The target is the minor capsid protein of Sporolactobacillus, possibly a single domain of it.

Target sequence: MLIQPIPPILLPNMVQYVAYTGSERYDDTWDDTNPVTIVHVRVDDSSQIKFSNKAETTDFTSMLYIDTKTSNEVISGVERDLSIVPKQKDHIVFNDLTYQIDKVIVLQTDRGVHHYECQLNRV

Starting nanobody, numbered sequentially along the chain: EVQLVESGGGLVQPGGSLRLSCAASGRTDSILYLGWFRQAPGKGRELVASIKRRSGTTYYPDSVEGRFTISRDNAKRMVYLQMNSLRAEDTAVYYCAAAALTSSGQSELYWGQGTQVTVSS

Folding the sequences together gives this model.
Amino acid sequence: MLIQPIPPILLPNMVQYVAYTGSERYDDTWDDTNPVTIVHVRVDDSSQIKFSNKAETTDFTSMLYIDTKTSNEVISGVERDLSIVPKQKDHIVFNDLTYQIDKVIVLQTDRGVHHYECQLNRV
Amino acid sequence: EVQLVESGGGLVQPGGSLRLSCAASGRTDSILYLGWFRQAPGKGRELVASIKRRSGTTYYPDSVEGRFTISRDNAKRMVYLQMNSLRAEDTAVYYCAAAALTSSGQSELYWGQGTQVTVSS
């Protein structure tokens, strides 16, 4: 069975992506002056995230889905193929709230990375 | 806000055909994608077809590829699902859906009330 890209009707959201740039004098820094808009993503909050057969407390507030084929970057008003690989500590801005990526789950197929699932917590 | 109303569901024999219709109203100019989902008893909703409103570009999962065809008529604000070669496993409630831009710049998914399709001998 071929694994198709996630179709855009299932990826209704857009976010700003802000890359972690390192630590200077014990302070973490991010590239806040150059955020990248990513369109055709999905952000599910904790009430939308499915649980196992048991009720359990999650250690994250939201899940971000990014599809390597369907999600695009917007640079200077132009959509371009996704080049970002999400990483731990990067920031996501969604609906004017800032989140940190605490974990990235990479879903791979025989043909490479299919999509990313990023566990988000509020900063 | 977008309202969606499905019609055309019913009982059909295996191997038969059925055409579903969905009328869209409200802020239909804001719609980016239209689609059909289905939900069988005890299962989650699954996408069975979608179409980009402006371009007409379509998507189908493998389970219905070659059997189902989505189309739309933008002037009449209608979307259709032609279902051919129906099987018992196609029995479900079928929902029309629209992904539409909101004032915040995000998209939201709007749903109809559903129409029952039953495939049995």

All structures and effects on binding described here come from computation, and none has been measured.

The first trial makes the mutation G105R in the binder's CDR3, where Gly105 only grazes target Met14. The variant scores about level with the parent sequence and is not kept. Arg105 packs against Met14, so there appears to be room for a long side chain, but the added contact brings no evident benefit.

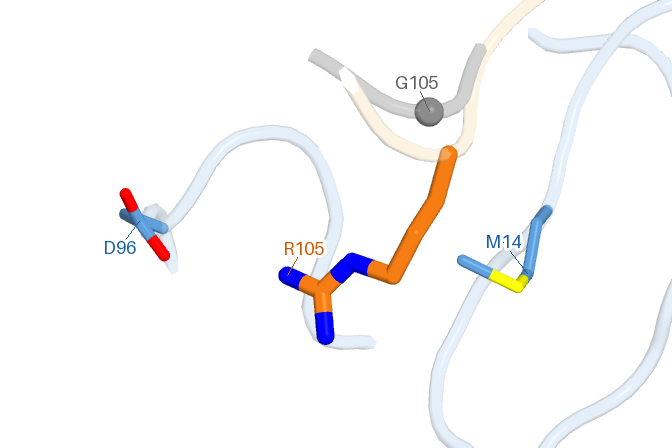
G105R beside target Met14 and Asp96, with the old side chain in gray, the new one in orange and target residues in blue. Throughout, dashed lines are the polar contacts of just the one model drawn; some don't hold up in repeat predictions, and the text doesn't count them.

The second trial, L109Y, replaces a CDR3 leucine that packs against Ile9 in a short target helix. The calculation strongly disfavors the change, and Leu109 stays. No reliable binding pose emerges, leaving no new contacts to examine. The larger ring may be hard to accommodate with CDR3 as it is arranged in this sequence.

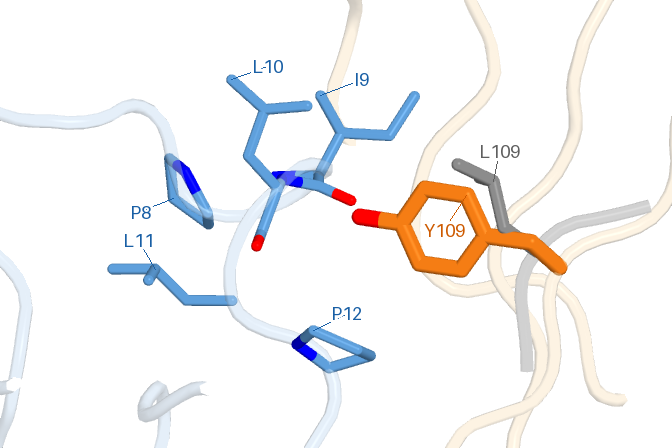
L109Y overlaid on the parent pose, with target residues Pro8 to Pro12.

Binder Gln106, also in CDR3, hydrogen-bonds to target Asn13 and the Met14 backbone and packs against Asn13 and Phe94. The third trial introduces Q106E. This variant scores far below the parent sequence and is discarded. The model cannot place it with confidence. Glutamate keeps the shape of glutamine but trades a hydrogen-bond donor for a negative charge, which probably suits these polar partners poorly.

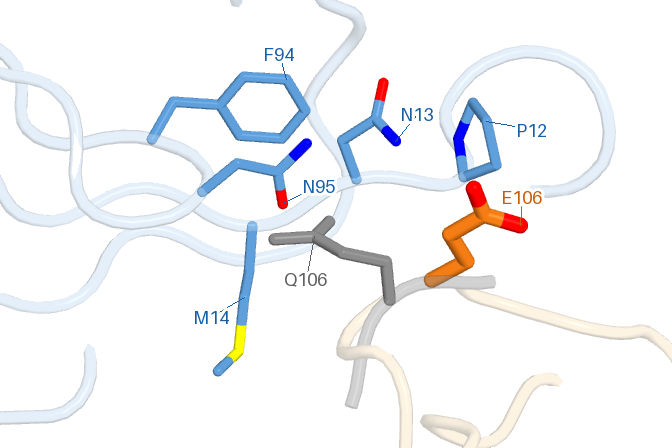
Q106E with target Pro12, Asn13, Met14, Phe94 and Asn95.

In the fourth trial, S107L alters the neighboring CDR3 serine, which rests on target Pro12 and hydrogen-bonds to its backbone through both main chain and side chain. Binding is predicted to be much weaker, so the parent sequence stands. The pose of the variant is uncertain. One possibility is that the loop, in this background, depends on the serine hydroxyl.

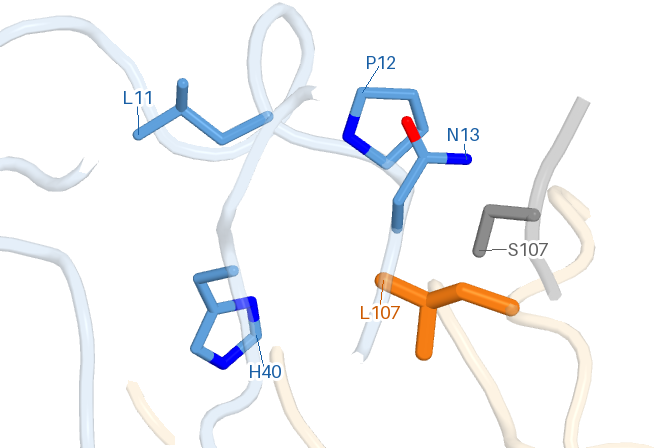
S107L with target Leu11, Pro12, Asn13 and His40.

The fifth trial turns to CDR2 with S50T, at a serine that lies against target Ile9. The mutation is heavily disfavored and is dropped. It yields no dependable model of the complex. Threonine adds only a methyl group, which suggests that there is very little spare room beside Ile9.

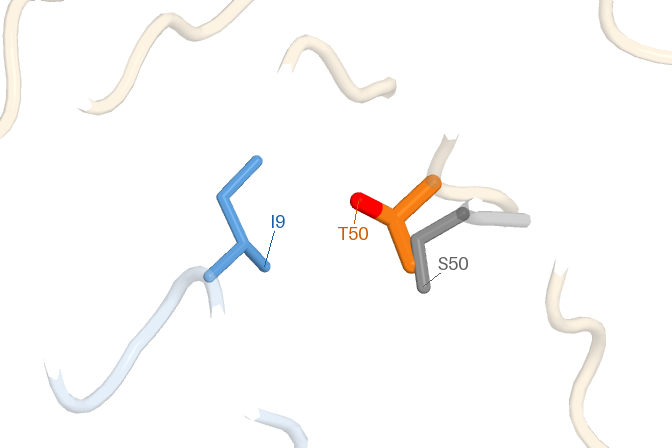
S50T next to target Ile9.

The sixth trial, Y33I, changes the CDR1 tyrosine that covers target Pro8 and Ile9. The variant falls far below the parent sequence, and Tyr33 is retained. No convincing pose is found. Isoleucine is hydrophobic, but it is shorter and branched and probably cannot reproduce the fit of tyrosine against the helix.

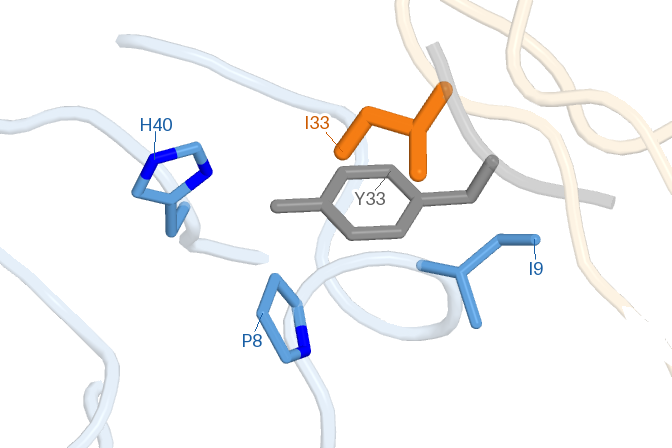
Y33I with target Pro8, Ile9 and His40.

The seventh trial makes L32K at the adjacent CDR1 position, where leucine has no persistent contact with the target. The variant is predicted to bind more tightly and becomes the parent sequence. Lys32 makes no lasting contact either, and hydrogen bonds are lost between binder Tyr59 and target Gln4 and between the Ser107 side chain and the target Pro12 backbone. The contacts therefore do not explain the gain, which may arise indirectly through the conformation or surface character of CDR1.

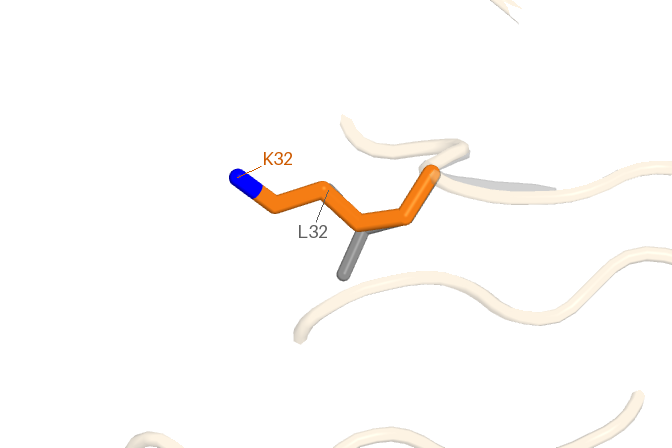
L32K, with no target residue near enough to be drawn.

The eighth trial applies S107L to the sequence carrying Lys32, in which Ser107 still packs on target Pro12 and shares a main-chain hydrogen bond with it. The calculation favors the mutation, and it joins L32K in the parent sequence. Leu107 preserves both interactions, while binder Gln106 gains a hydrogen bond to target Asn95 and loses the one to the Met14 backbone. Only residue 32 distinguishes this trial from the fourth. With the serine hydroxyl no longer bonded to Pro12, leucine may give up little and offer a better nonpolar surface to the proline ring.

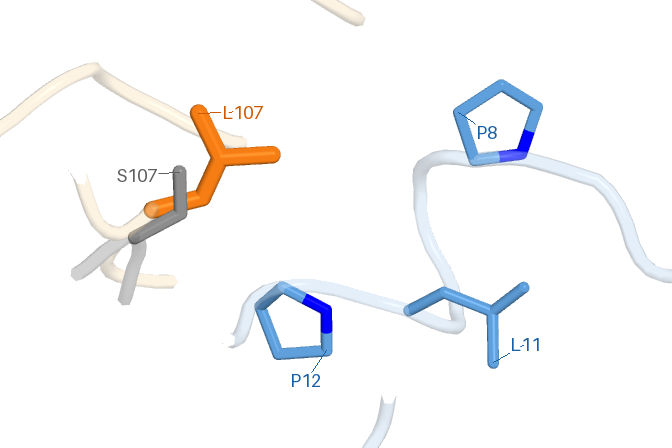
S107L in the Lys32 background, with target Pro8, Leu11 and Pro12.

The ninth trial, L107Y, puts an aromatic ring in place of this leucine and its contact with target Pro12. Predicted binding weakens sharply, and Leu107 remains. The variant has no well-defined pose. Tyrosine may be too long and rigid to fit while the main chain stays bonded to Pro12.

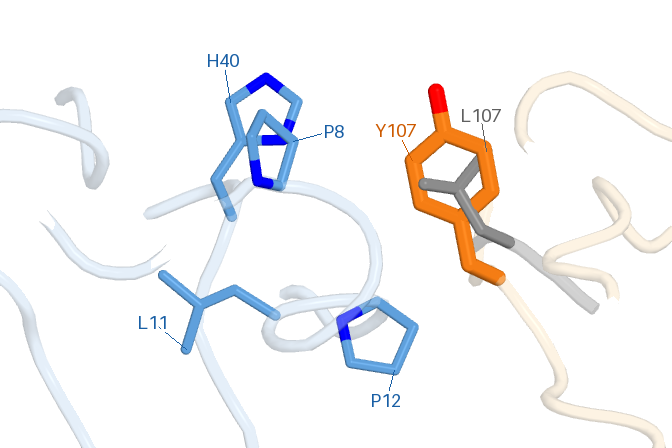
L107Y with target Pro8, Leu11, Pro12 and His40.

In the tenth trial, Y33F removes the hydroxyl from the binder tyrosine lying over target Pro8 and Ile9. The result scores far below the parent sequence and is set aside. Its placement on the target is unreliable. An aromatic ring alone seems insufficient, although the parent's contacts show no hydrogen bond to the target that would explain a need for the hydroxyl.

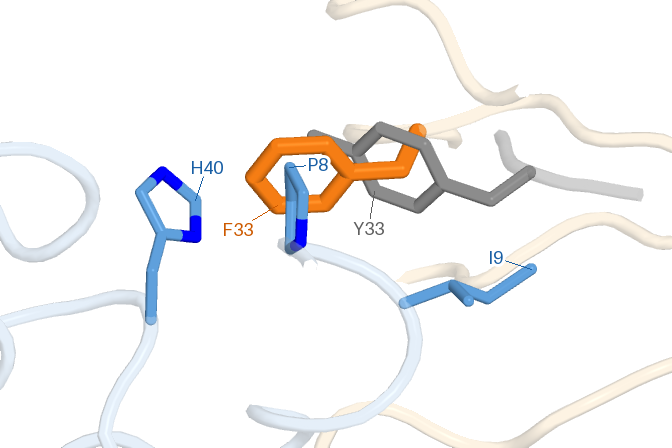
Y33F with target Pro8, Ile9 and His40.

The eleventh trial places aspartate at the CDR2 serine touching target Ile9, giving S50D. The calculation strongly prefers the parent sequence. No trustworthy pose is obtained. Aspartate is larger than serine, and burying its charge against a hydrocarbon side chain would probably add to the cost.

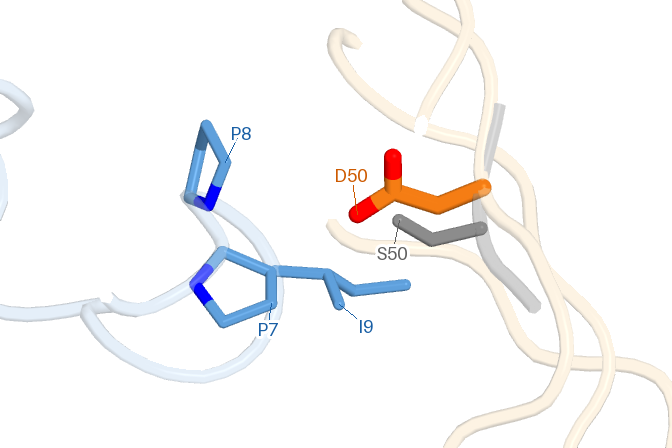
S50D with target Pro7, Pro8 and Ile9.

The twelfth trial, S50F, brings a large hydrophobic residue to the same contact with target Ile9. The variant is predicted to bind far more weakly, and Ser50 is kept. The model does not settle on a pose. Since polar, charged and aromatic replacements all fare badly and all are bigger than serine, limited space is the simplest inference.

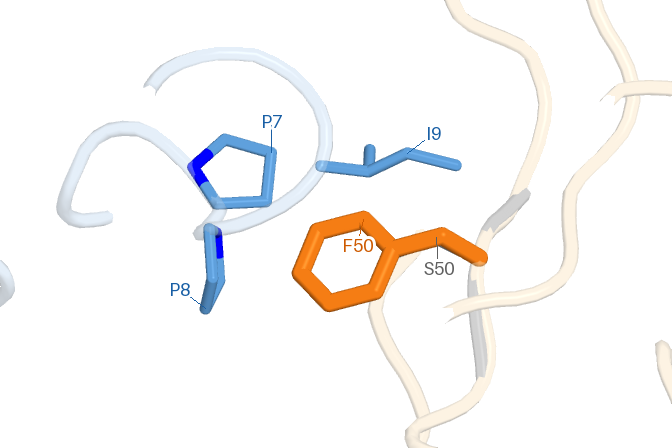
S50F overlaid on the parent pose, with target Pro7, Pro8 and Ile9.

Binder Tyr59 in CDR2 packs against target Gln4 and Pro7, in the loop preceding the helix. The thirteenth trial makes Y59M. It scores below the parent sequence and is not adopted. Met59 still reaches Pro7 but not Gln4, and packing is also lost between binder Leu47 and target Leu10 and between binder Ser50 and target Ile9. The broad ring may help seat this whole stretch of the target in a way that a flexible chain cannot.

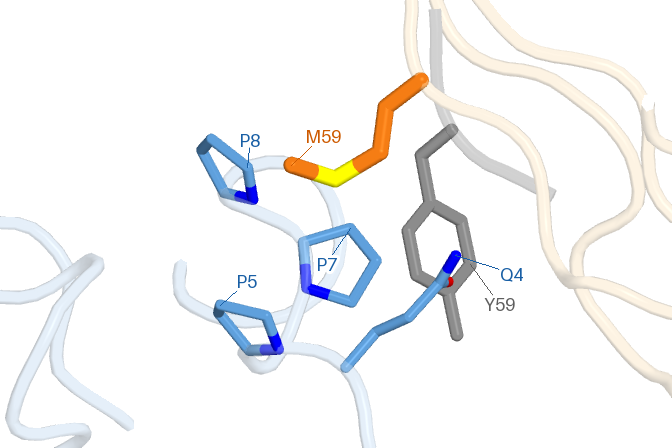
Y59M with target Gln4, Pro5, Pro7 and Pro8.

The fourteenth trial, Y33R, substitutes a long, positively charged side chain for the CDR1 tyrosine on target Pro8 and Ile9. It is strongly disfavored, leaving the parent sequence unchanged. No credible complex is predicted. Charge is a poor match for this nonpolar patch, and the results with isoleucine and phenylalanine suggest that the site depends on tyrosine's particular shape and polarity.

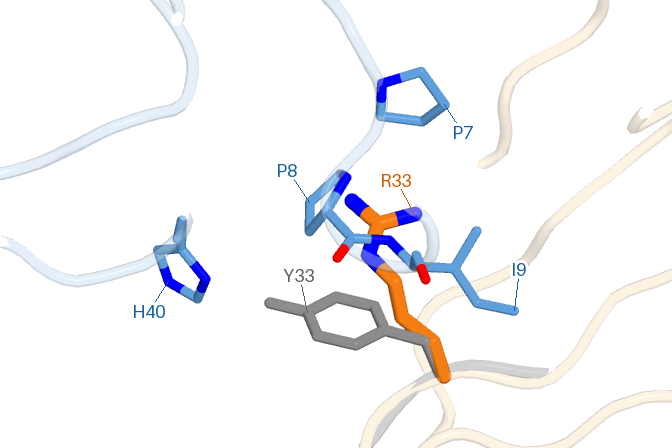
Y33R overlaid on the parent pose, with target Pro7, Pro8, Ile9 and His40.

The fifteenth trial makes L109Y in the sequence carrying Lys32 and Leu107, where Leu109 packs against target Ile9. The variant scores above the parent sequence and replaces it. Tyr109 keeps the Ile9 contact, extends to target Pro12 and hydrogen-bonds to the Ile9 backbone, although binder Leu47 loses its contact with target Pro7. The wider packing and added bond plausibly account for the gain. The contrast with the second trial suggests that the intervening mutations let CDR3 accommodate the ring, but it does not show whether one or both are needed.

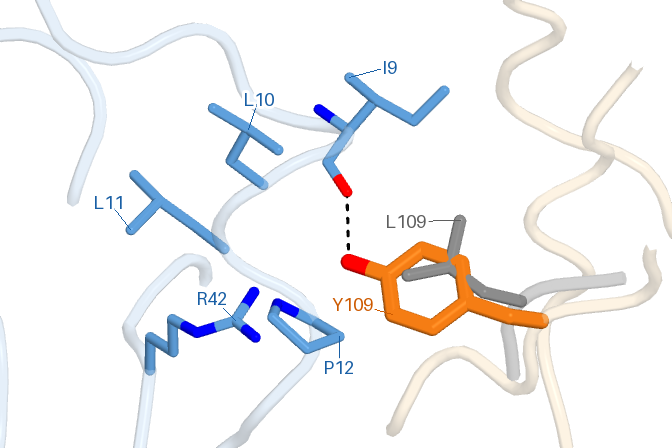
L109Y in the Lys32 and Leu107 background, with target Ile9 to Pro12 and Arg42.

The best design combines L32K, S107L and L109Y. It has a confidently modelled interface and is predicted to bind much more tightly than the starting nanobody.

Final sequence: EVQLVESGGGLVQPGGSLRLSCAASGRTDSIKYLGWFRQAPGKGRELVASIKRRSGTTYYPDSVEGRFTISRDNAKRMVYLQMNSLRAEDTAVYYCAAAALTSSGQLEYYWGQGTQVTVSS

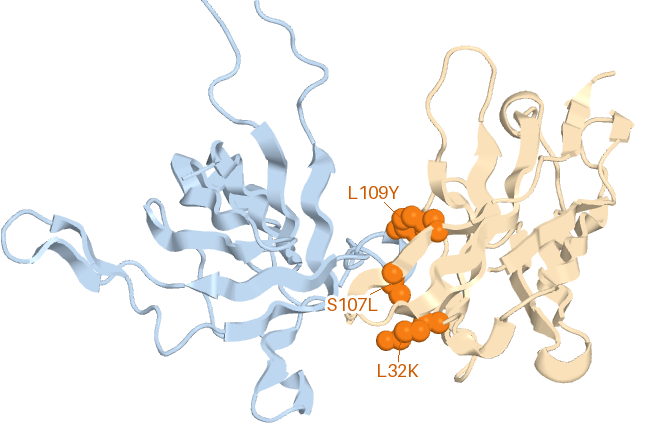
The final complex, with the target in pale blue, the binder in pale orange and the side chains that differ from the start as orange spheres.

The predictions favor a binder that wraps the target's largely nonpolar segment from Pro7 to Pro12. Target Ile9 is central, surrounded by binder Tyr33, Leu47, Ser50 and Tyr109, while framework Phe37 and Leu47, neither of which was varied, cover target Leu10. The preferred side chains are tyrosine at 33, a small serine at 50 and a tyrosine ring at 59 against target Gln4 and Pro7. In CDR3 they are a neutral glutamine at 106 for target Asn13 and Asn95, leucine at 107 against Pro12, and tyrosine at 109 to reach the Ile9 backbone.

The calculations argue against replacing Tyr33, enlarging Ser50, or using methionine at 59, glutamate at 106 or tyrosine at 107. They also make the CDR3 preferences conditional: Leu107 is favored only with Lys32, which itself makes no steady target contact, and Tyr109 is favored in the background containing both. Either mutation made alone in the starting sequence is strongly disfavored.